Researcher: The target is an Lrp/AsnC family transcriptional regulator from the Asgard group.

Target sequence: MATPVEENYLKAYVMCTVQLGKTNEVLAALKKIPNITSVAVITGEYDIIVRVETKTMDEMYDRTQEIHLVKGIVETTTSVIQKEF

Starting nanobody, numbered sequentially along the chain: EVQLLESGGGEVQPGGSLRLSCAASGFTFSSYIMSWYRQAPGKQREWVSIIFLSGRAYYAESVKGRFTISRDNAKNTLYLQMSSLRAEDTAVYYCARVKRFARTLLAEEGVDYWGQGTLVTVKP

The two are predicted to dock like this:
């Protein structure tokens, strides 16, 4: 039994564009999706960036596809984190 | 050899219920998002419901509250419980496997394997 164990999570950012006027509805829907560790409303090309952490690639696949389904989200781009400093 | 084999279709009166099953083989069922589609006579095939690996499920607005998708990963089986059936639900129902990392989830472009279909007829 290994302790202390750094949790060996897969980590990703999901950058989303959102339909005009739909940000609050999207934020409310994102709260219902597991494995989201932060959500930020941002400036620039994207409207929301979502941090996702899962134990397996199957879970990551599931969560990112589920985020894409949220009503009010137009496009998503997922970047899996290779390394974090 | 991926196989998806639907069953449970038949004729039913309006307001009736049916349970569709899709027996899956030839792949790791628990690793795939699964969906149901239907095609009414003379119409394009349309998305009905989708179920994620976790069991979280989503529905087309036209069936929400009346249909329930579920999965049994131990039996490699996808289900669609249909209730309060209406004439407009008459269609061939298809089990569909969603491509790993599909760019679209609610359209045929995201499907890599289809079942043969099972006919549901709701009498007028």
């Amino acid at each position: 039994m290994a302790t202390p164990v750094e949790e060996n999570y897969l980590k990703a950012y999901v950058m989303c564009t959102v339909q005009l006027g739909k940000t609050n509805e999207v934020l409310a829907a994102l709260k219902k999706i597991p494995n989201i560790t932060s959500v930020a409303v941002i400036t620039g090309e994207y409207d929301i960036i979502v941090r996702v952490e899962t134990k397996t690639m199957d879970e990551m696949y599931d969560r990112t596809q589920e985020i894409h389904l949220v009503k009010g989200i137009v496009e998503t781009t997922t970047s899996v984190i290779q390394k974090e400093f | 050899e991926v196989q998806l084999l639907e069953s449970g279709g038949g004729e039913v009166q309006p307001g009736g219920s049916l349970r569709l099953s899709c027996a899956a083989s030839g792949f790791t069922f628990s690793s795939y998002i699964m969906s149901w589609y239907r095609q009414a006579p003379g119409k394009q095939r349309e998305w009905v419901s989708i179920i994620f690996l976790s069991g979280r499920a989503y529905y087309a607005e036209s069936v929400k509250g009346r249909f329930t998708i579920s999965r049994d990963n131990a039996k490699n089986t996808l289900y669609l419980q249909m209730s309060s059936l209406r004439a407009e639900d008459t269609a061939v129902y298809y089990c569909a496997r969603v491509k790993r990392f599909a760019r679209t989830l609610l359209a045929e472009e995201g499907v890599d394997y289809w079942g043969q279909g099972t006919l549901v007829t709701v009498k007028p």

Modeller: All structures and binding effects here are computed predictions, not experimental measurements.

Researcher: In the first trial, does S54A with R56G tend to improve or spoil binding?

Modeller: It spoils predicted binding badly. In the binder's CDR2, S54 hydrogen-bonds to target D62 and R63, while R56 forms a salt bridge with target E66 and reaches K32 and P34. The variant has no reliable pose. Losing those polar side chains is a plausible cause, though their effects cannot be separated.

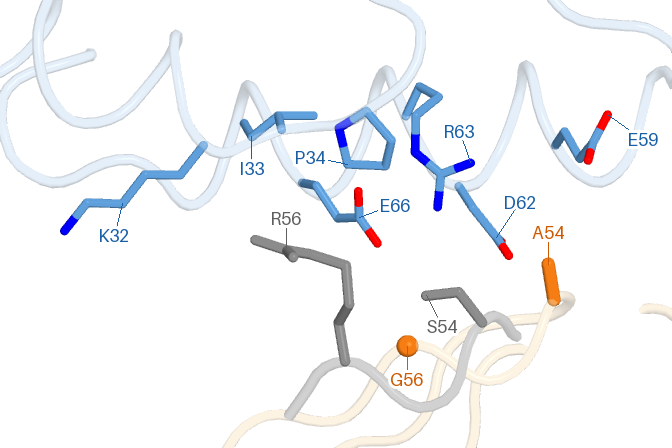
S54A and R56G near target K32, P34, D62, R63 and E66, with old side chains gray, new ones orange and target residues blue. These views use one predicted model apiece and draw its polar contacts as dashes; some don't hold up in repeat predictions, and the text doesn't count them.

Researcher: Should I expect Y58H with L105P to boost binding?

Modeller: No, expect a decline. Binder Y58 hydrogen-bonds to target E66 and lies against L69, and binder L105 covers target Q65 and L69. The new pose is uncertain, but histidine has less reach and proline may distort CDR3.

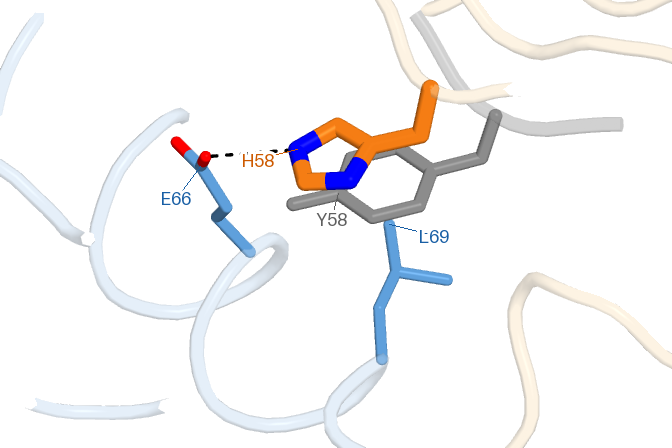
Y58H beside target E66 and L69.

Researcher: Would L53Y with R100F hurt the binder's grip?

Modeller: Yes, the predicted grip is far weaker, with no dependable pose. Binder L53 fits against target D58, Y61 and D62, where tyrosine may be too bulky. Phenylalanine also cannot replace the salt bridge from binder R100 to target D58.

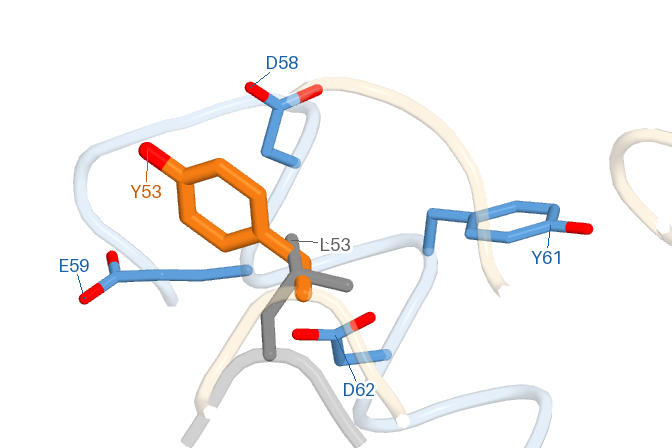
L53Y beside target D58, E59, Y61 and D62.

Researcher: Do I50F, L53N and V98D together improve or spoil binding?

Modeller: They spoil it severely in the prediction, leaving the pose unresolved. Binder I50 and V98 only graze target L69 and Y61, respectively, so added bulk or charge may disturb the nanobody itself. Asparagine also gives up leucine's nonpolar surface.

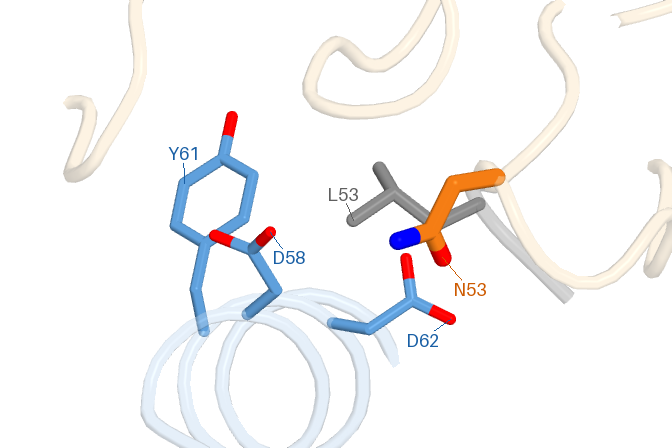
L53N laid onto the earlier design's pose, near target D58, Y61 and D62.

Researcher: Should I expect a boost from F52V with L53R?

Modeller: No, expect about the same binding. Binder F52 spans target D62, Q65, E66 and L69, whereas valine just brushes L69. However, the pose shifts, and binder R53 and R103 form salt bridges with target D62 and E75, respectively. Gains may offset losses, and the starting sequence remains the working design.

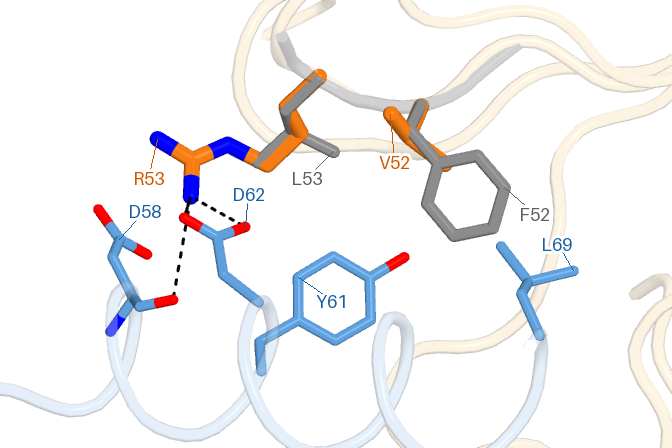
F52V and L53R near target D58, Y61, D62 and L69, with the old binder laid onto the new pose.

Researcher: Would L53K with F101Y hurt the grip?

Modeller: No, it is predicted to improve, and both mutations enter the working design. Binder K53 trades leucine's packing for a salt bridge with target D62. Binder Y101 keeps the ring against target Y61, extends to M57 and D58, and hydrogen-bonds to D58. Both changes seem suited to this acidic helix, so neither gets sole credit.

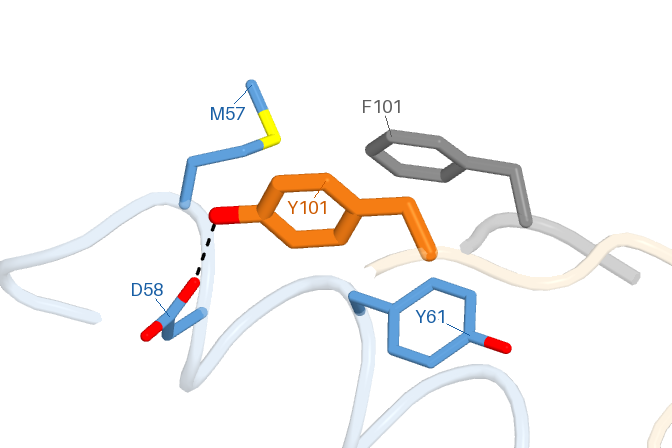
F101Y beside target M57, D58 and Y61.

Researcher: Does K53L with K99P tend to improve or spoil that design?

Modeller: It tends to spoil predicted binding. Leucine regains its packing, but the salt bridge to target D62 goes, as does binder Y101's hydrogen bond to target D58. Binder K99 has no stable contact and proline only skims target Y61, so any harm from proline may come through the shape of CDR3.

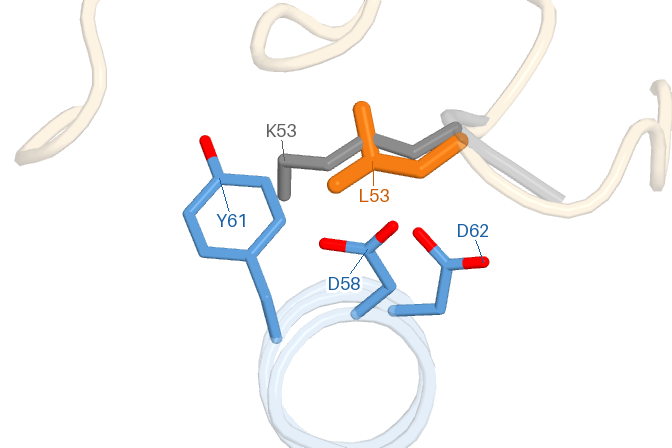
K53L near target D58, Y61 and D62, with the old binder laid onto the new pose.

Researcher: Should S54A, Y101G and L105P boost binding?

Modeller: No, expect a steep decline, with no trustworthy pose. Binder S54 contributes little contact here, but glycine removes the ring lying on target M57, D58 and Y61, and proline replaces the leucine on Q65. Both could also reshape CDR3.

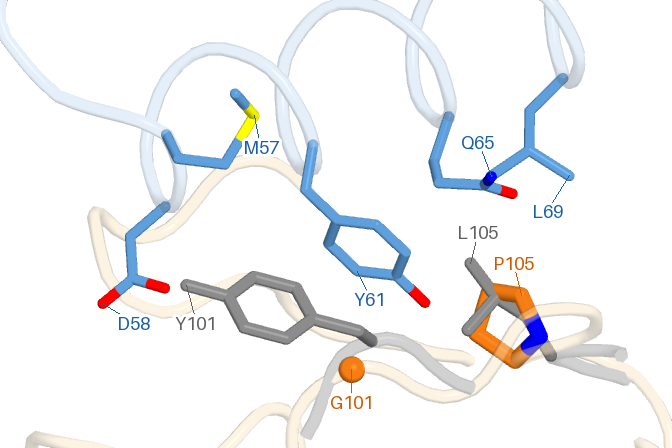
Y101G and L105P near target M57, D58, Y61, Q65 and L69.

Researcher: Would F52H, Y101H and L105Q hurt the grip?

Modeller: Yes, modelled binding weakens greatly, and no clear pose emerges. All three original residues rest on the target helix, F52 most broadly, from D62 to L69. The more polar replacements probably cost more to bury there.

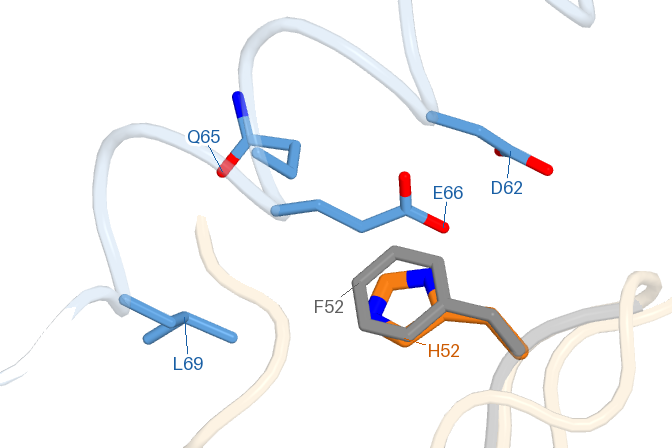
F52H laid onto the earlier design's pose, near target D62, Q65, E66 and L69.

Researcher: Does F52N with R100Y improve or spoil binding?

Modeller: It spoils predicted binding badly. Asparagine lacks the broad face that binder F52 lays on the helix, and tyrosine lacks the charge that pairs binder R100 with target D58. Either could matter, but the new contacts are uncertain.

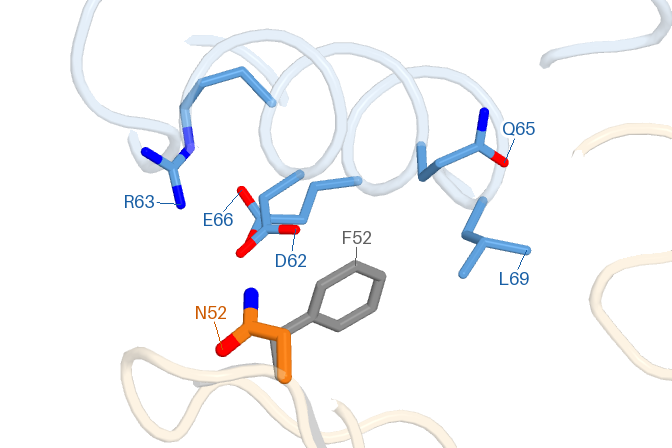
F52N laid onto the earlier design's pose, near target D62, Q65, E66 and L69.

Researcher: Should I expect K53L, S54L and T104Y to boost binding?

Modeller: Yes, a large boost is predicted, and this becomes the working design. Where binder S54 only grazes target R63 and E66, L54 rests on D58 and E59, and its backbone hydrogen-bonds to D62. Binder L53 swaps the salt bridge for packing on target D58, Y61 and D62. The pose shifts, and binder R100 and Y101 lose their polar links to target D58. Neither residue at binder position 104 makes lasting contact. The paired leucines may cover the helix better, but this trial isolates no single mutation.

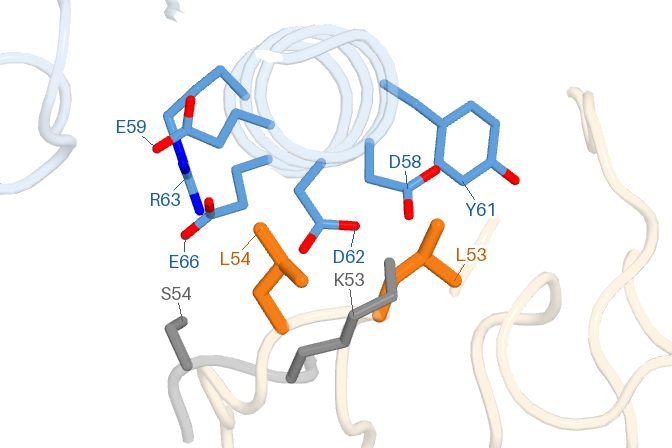
K53L and S54L near target D58, E59, Y61, D62, R63 and E66.

Researcher: Would F52K with Y101N hurt that design's grip?

Modeller: Yes, the predicted grip is much weaker, without a settled pose. The binder loses two rings, one over target D62, Q65, E66 and L69 and one against Y61. Lysine's charge apparently cannot compensate, despite the nearby acids.

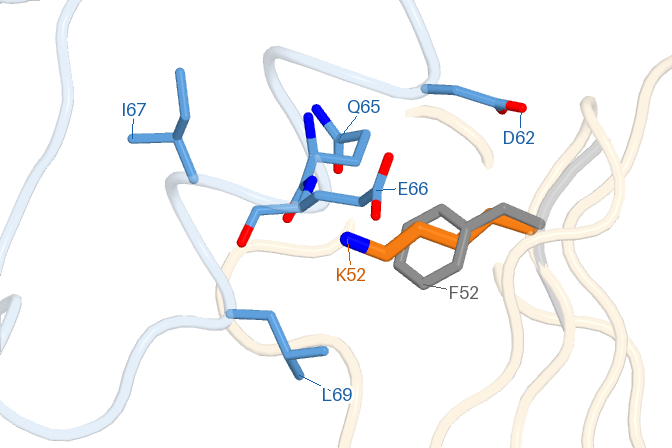
F52K laid onto the earlier design's pose, near target D62, Q65, E66 and L69.

Researcher: Do L54F, R103K and L105E tend to improve or spoil binding?

Modeller: They spoil computed binding severely. Binder F54 keeps leucine's contacts. Binder K103 keeps the salt bridge to target E75 but loses a backbone hydrogen bond to H68. Binder E105 hardly reaches target Q65, whereas leucine covers Q65 and L69. Putting a charge at that partly nonpolar patch is a likely contributor.

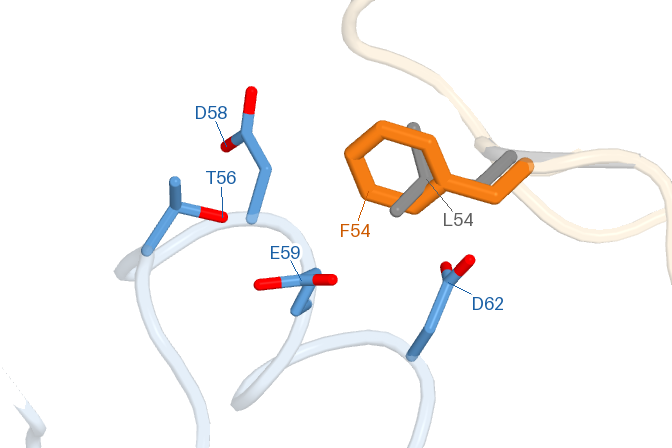
L54F beside target T56, D58, E59 and D62.

Researcher: Should I expect a boost from I33R, Y58H and L106T?

Modeller: No, expect a sharp decline and an uncertain pose. Binder I33, in CDR1, sits against target Y61 and Q65, where arginine may not fit. Binder Y58 and L106 both touch target L69, which smaller, more polar residues may cover poorly.

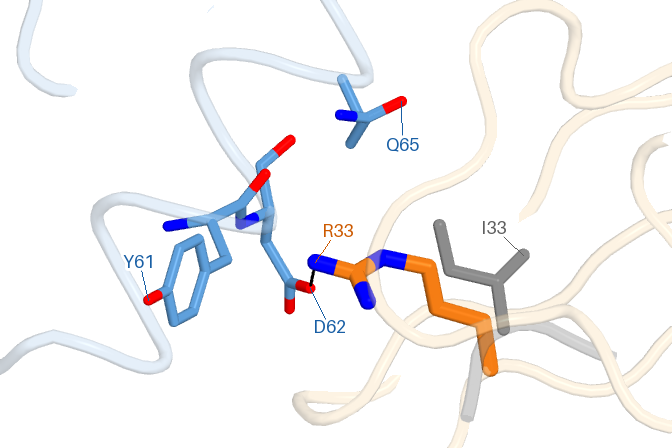
Binder I33R beside target Y61, D62 and Q65.

Researcher: Would I33L, R103Y and L105Y hurt the grip?

Modeller: Yes, it is predicted to weaken greatly. Binder L33 still meets target Y61 and Q65, and binder Y105 adds hydrogen bonds to target Q65 and L69. Binder Y103 lies on target H68 but gives up the E75 salt bridge. That loss may matter, though the contacts do not readily explain so large a drop.

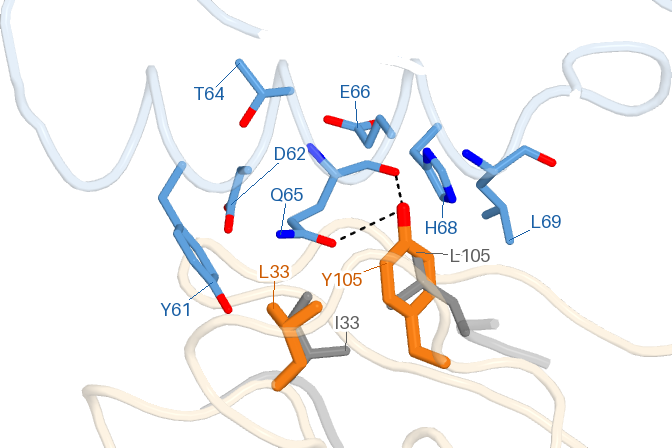
Binder I33L and L105Y near target Y61, Q65, H68 and L69.

Researcher: Do L54F, Y58P and Y101L improve or spoil binding?

Modeller: They spoil it badly in the model, which gives no firm pose. Proline cannot reproduce binder Y58's hydrogen bond to target E66 and may strain the backbone. Leucine removes the ring against target Y61. The share due to L54F is unknown.

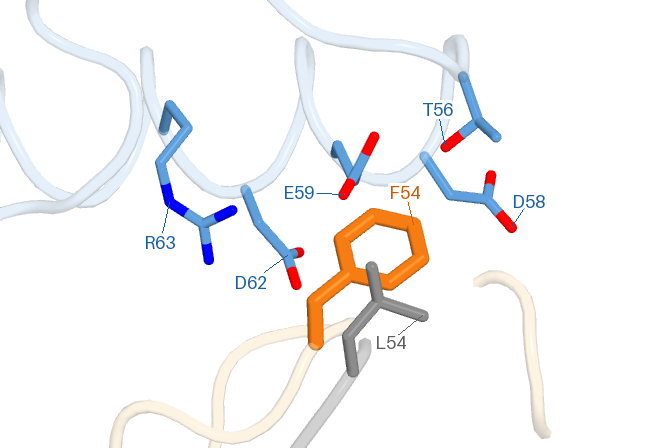
L54F laid onto the earlier design's pose, near target D58, E59 and D62.

Researcher: Should I33L with R56F boost binding?

Modeller: No, expect a large decline. Phenylalanine can supply neither binder R56's salt bridge to target E66 nor its hydrogen bond to the K32 backbone. The pose is unresolved, and the altered branching at binder position 33 could contribute too.

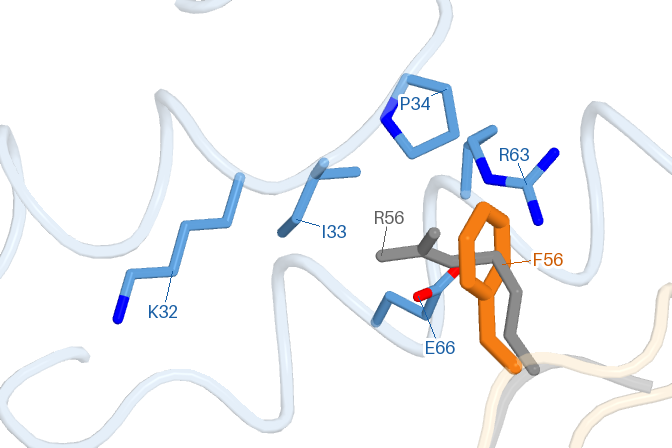
R56F laid onto the earlier design's pose, near target K32, P34, R63 and E66.

Researcher: Would L54A with R100S hurt the grip?

Modeller: Yes, predicted binding is far weaker. Binder L54 covers target D58 and E59, and binder R100 now lies along target Y61. Shortening both probably sacrifices that packing, although the variant cannot be placed reliably.

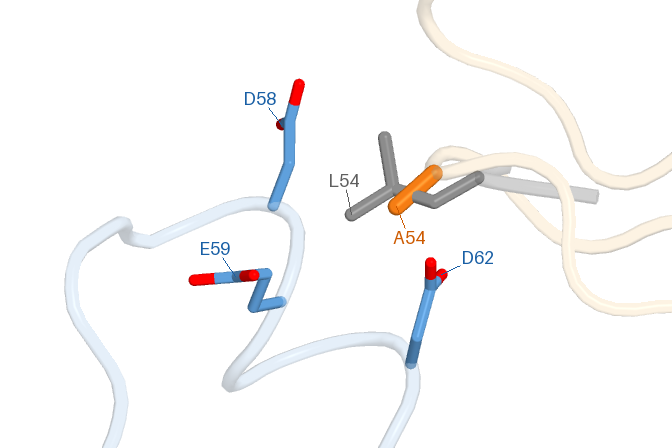
L54A beside target D58, E59 and D62.

Researcher: Does I33H with L54A tend to improve or spoil binding?

Modeller: It spoils predicted binding severely, with no convincing pose. Alanine again trims the side chain over target D58 and E59, while histidine puts a polar ring where isoleucine meets target Y61 and Q65. Either may be responsible.

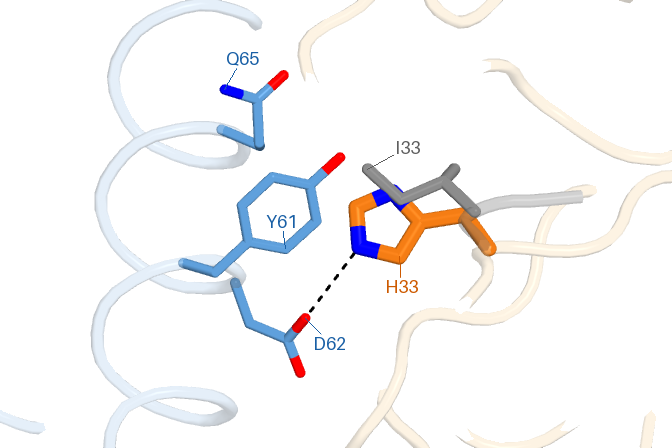
Binder I33H beside target Y61, D62 and Q65.

Researcher: Which design is best overall?

Modeller: The working design carrying S54L, F101Y and T104Y, with position 53 back to leucine. It is predicted to bind far better than the start, and its interface is modelled with confidence.

Final sequence: EVQLLESGGGEVQPGGSLRLSCAASGFTFSSYIMSWYRQAPGKQREWVSIIFLLGRAYYAESVKGRFTISRDNAKNTLYLQMSSLRAEDTAVYYCARVKRYARYLLAEEGVDYWGQGTLVTVKP

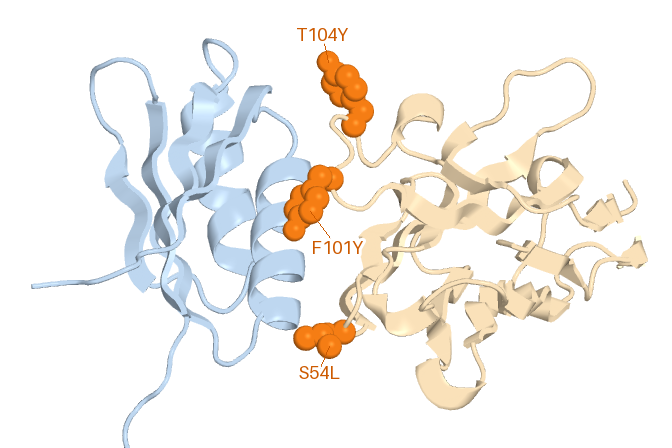
The whole final complex, with the target pale blue, the binder pale orange and the side chains that differ from the start as orange spheres.

Researcher: What does this target want from a binder?

Modeller: The predictions favor nonpolar and aromatic cover along the target helix from D58 to L69, despite its acidity. That means binder leucines at 53 and 54 around target D58 to D62, and phenylalanine at 52 across the middle. Binder I33, R100 and a ring at 101 meet target Y61, while binder Y58, L105 and L106 surround target L69. Polar links complete the interface, from binder R56 and Y58 to target E66, and from binder R103 to target E75.

They generally disfavor shrinking those packing residues or making them polar, removing the arginines, and putting proline or glycine in the contact loops. Binder position 53 is a partial exception, since it also accepts a positive side chain facing target D62. Every trial combines mutations, so these preferences for individual positions remain inferences.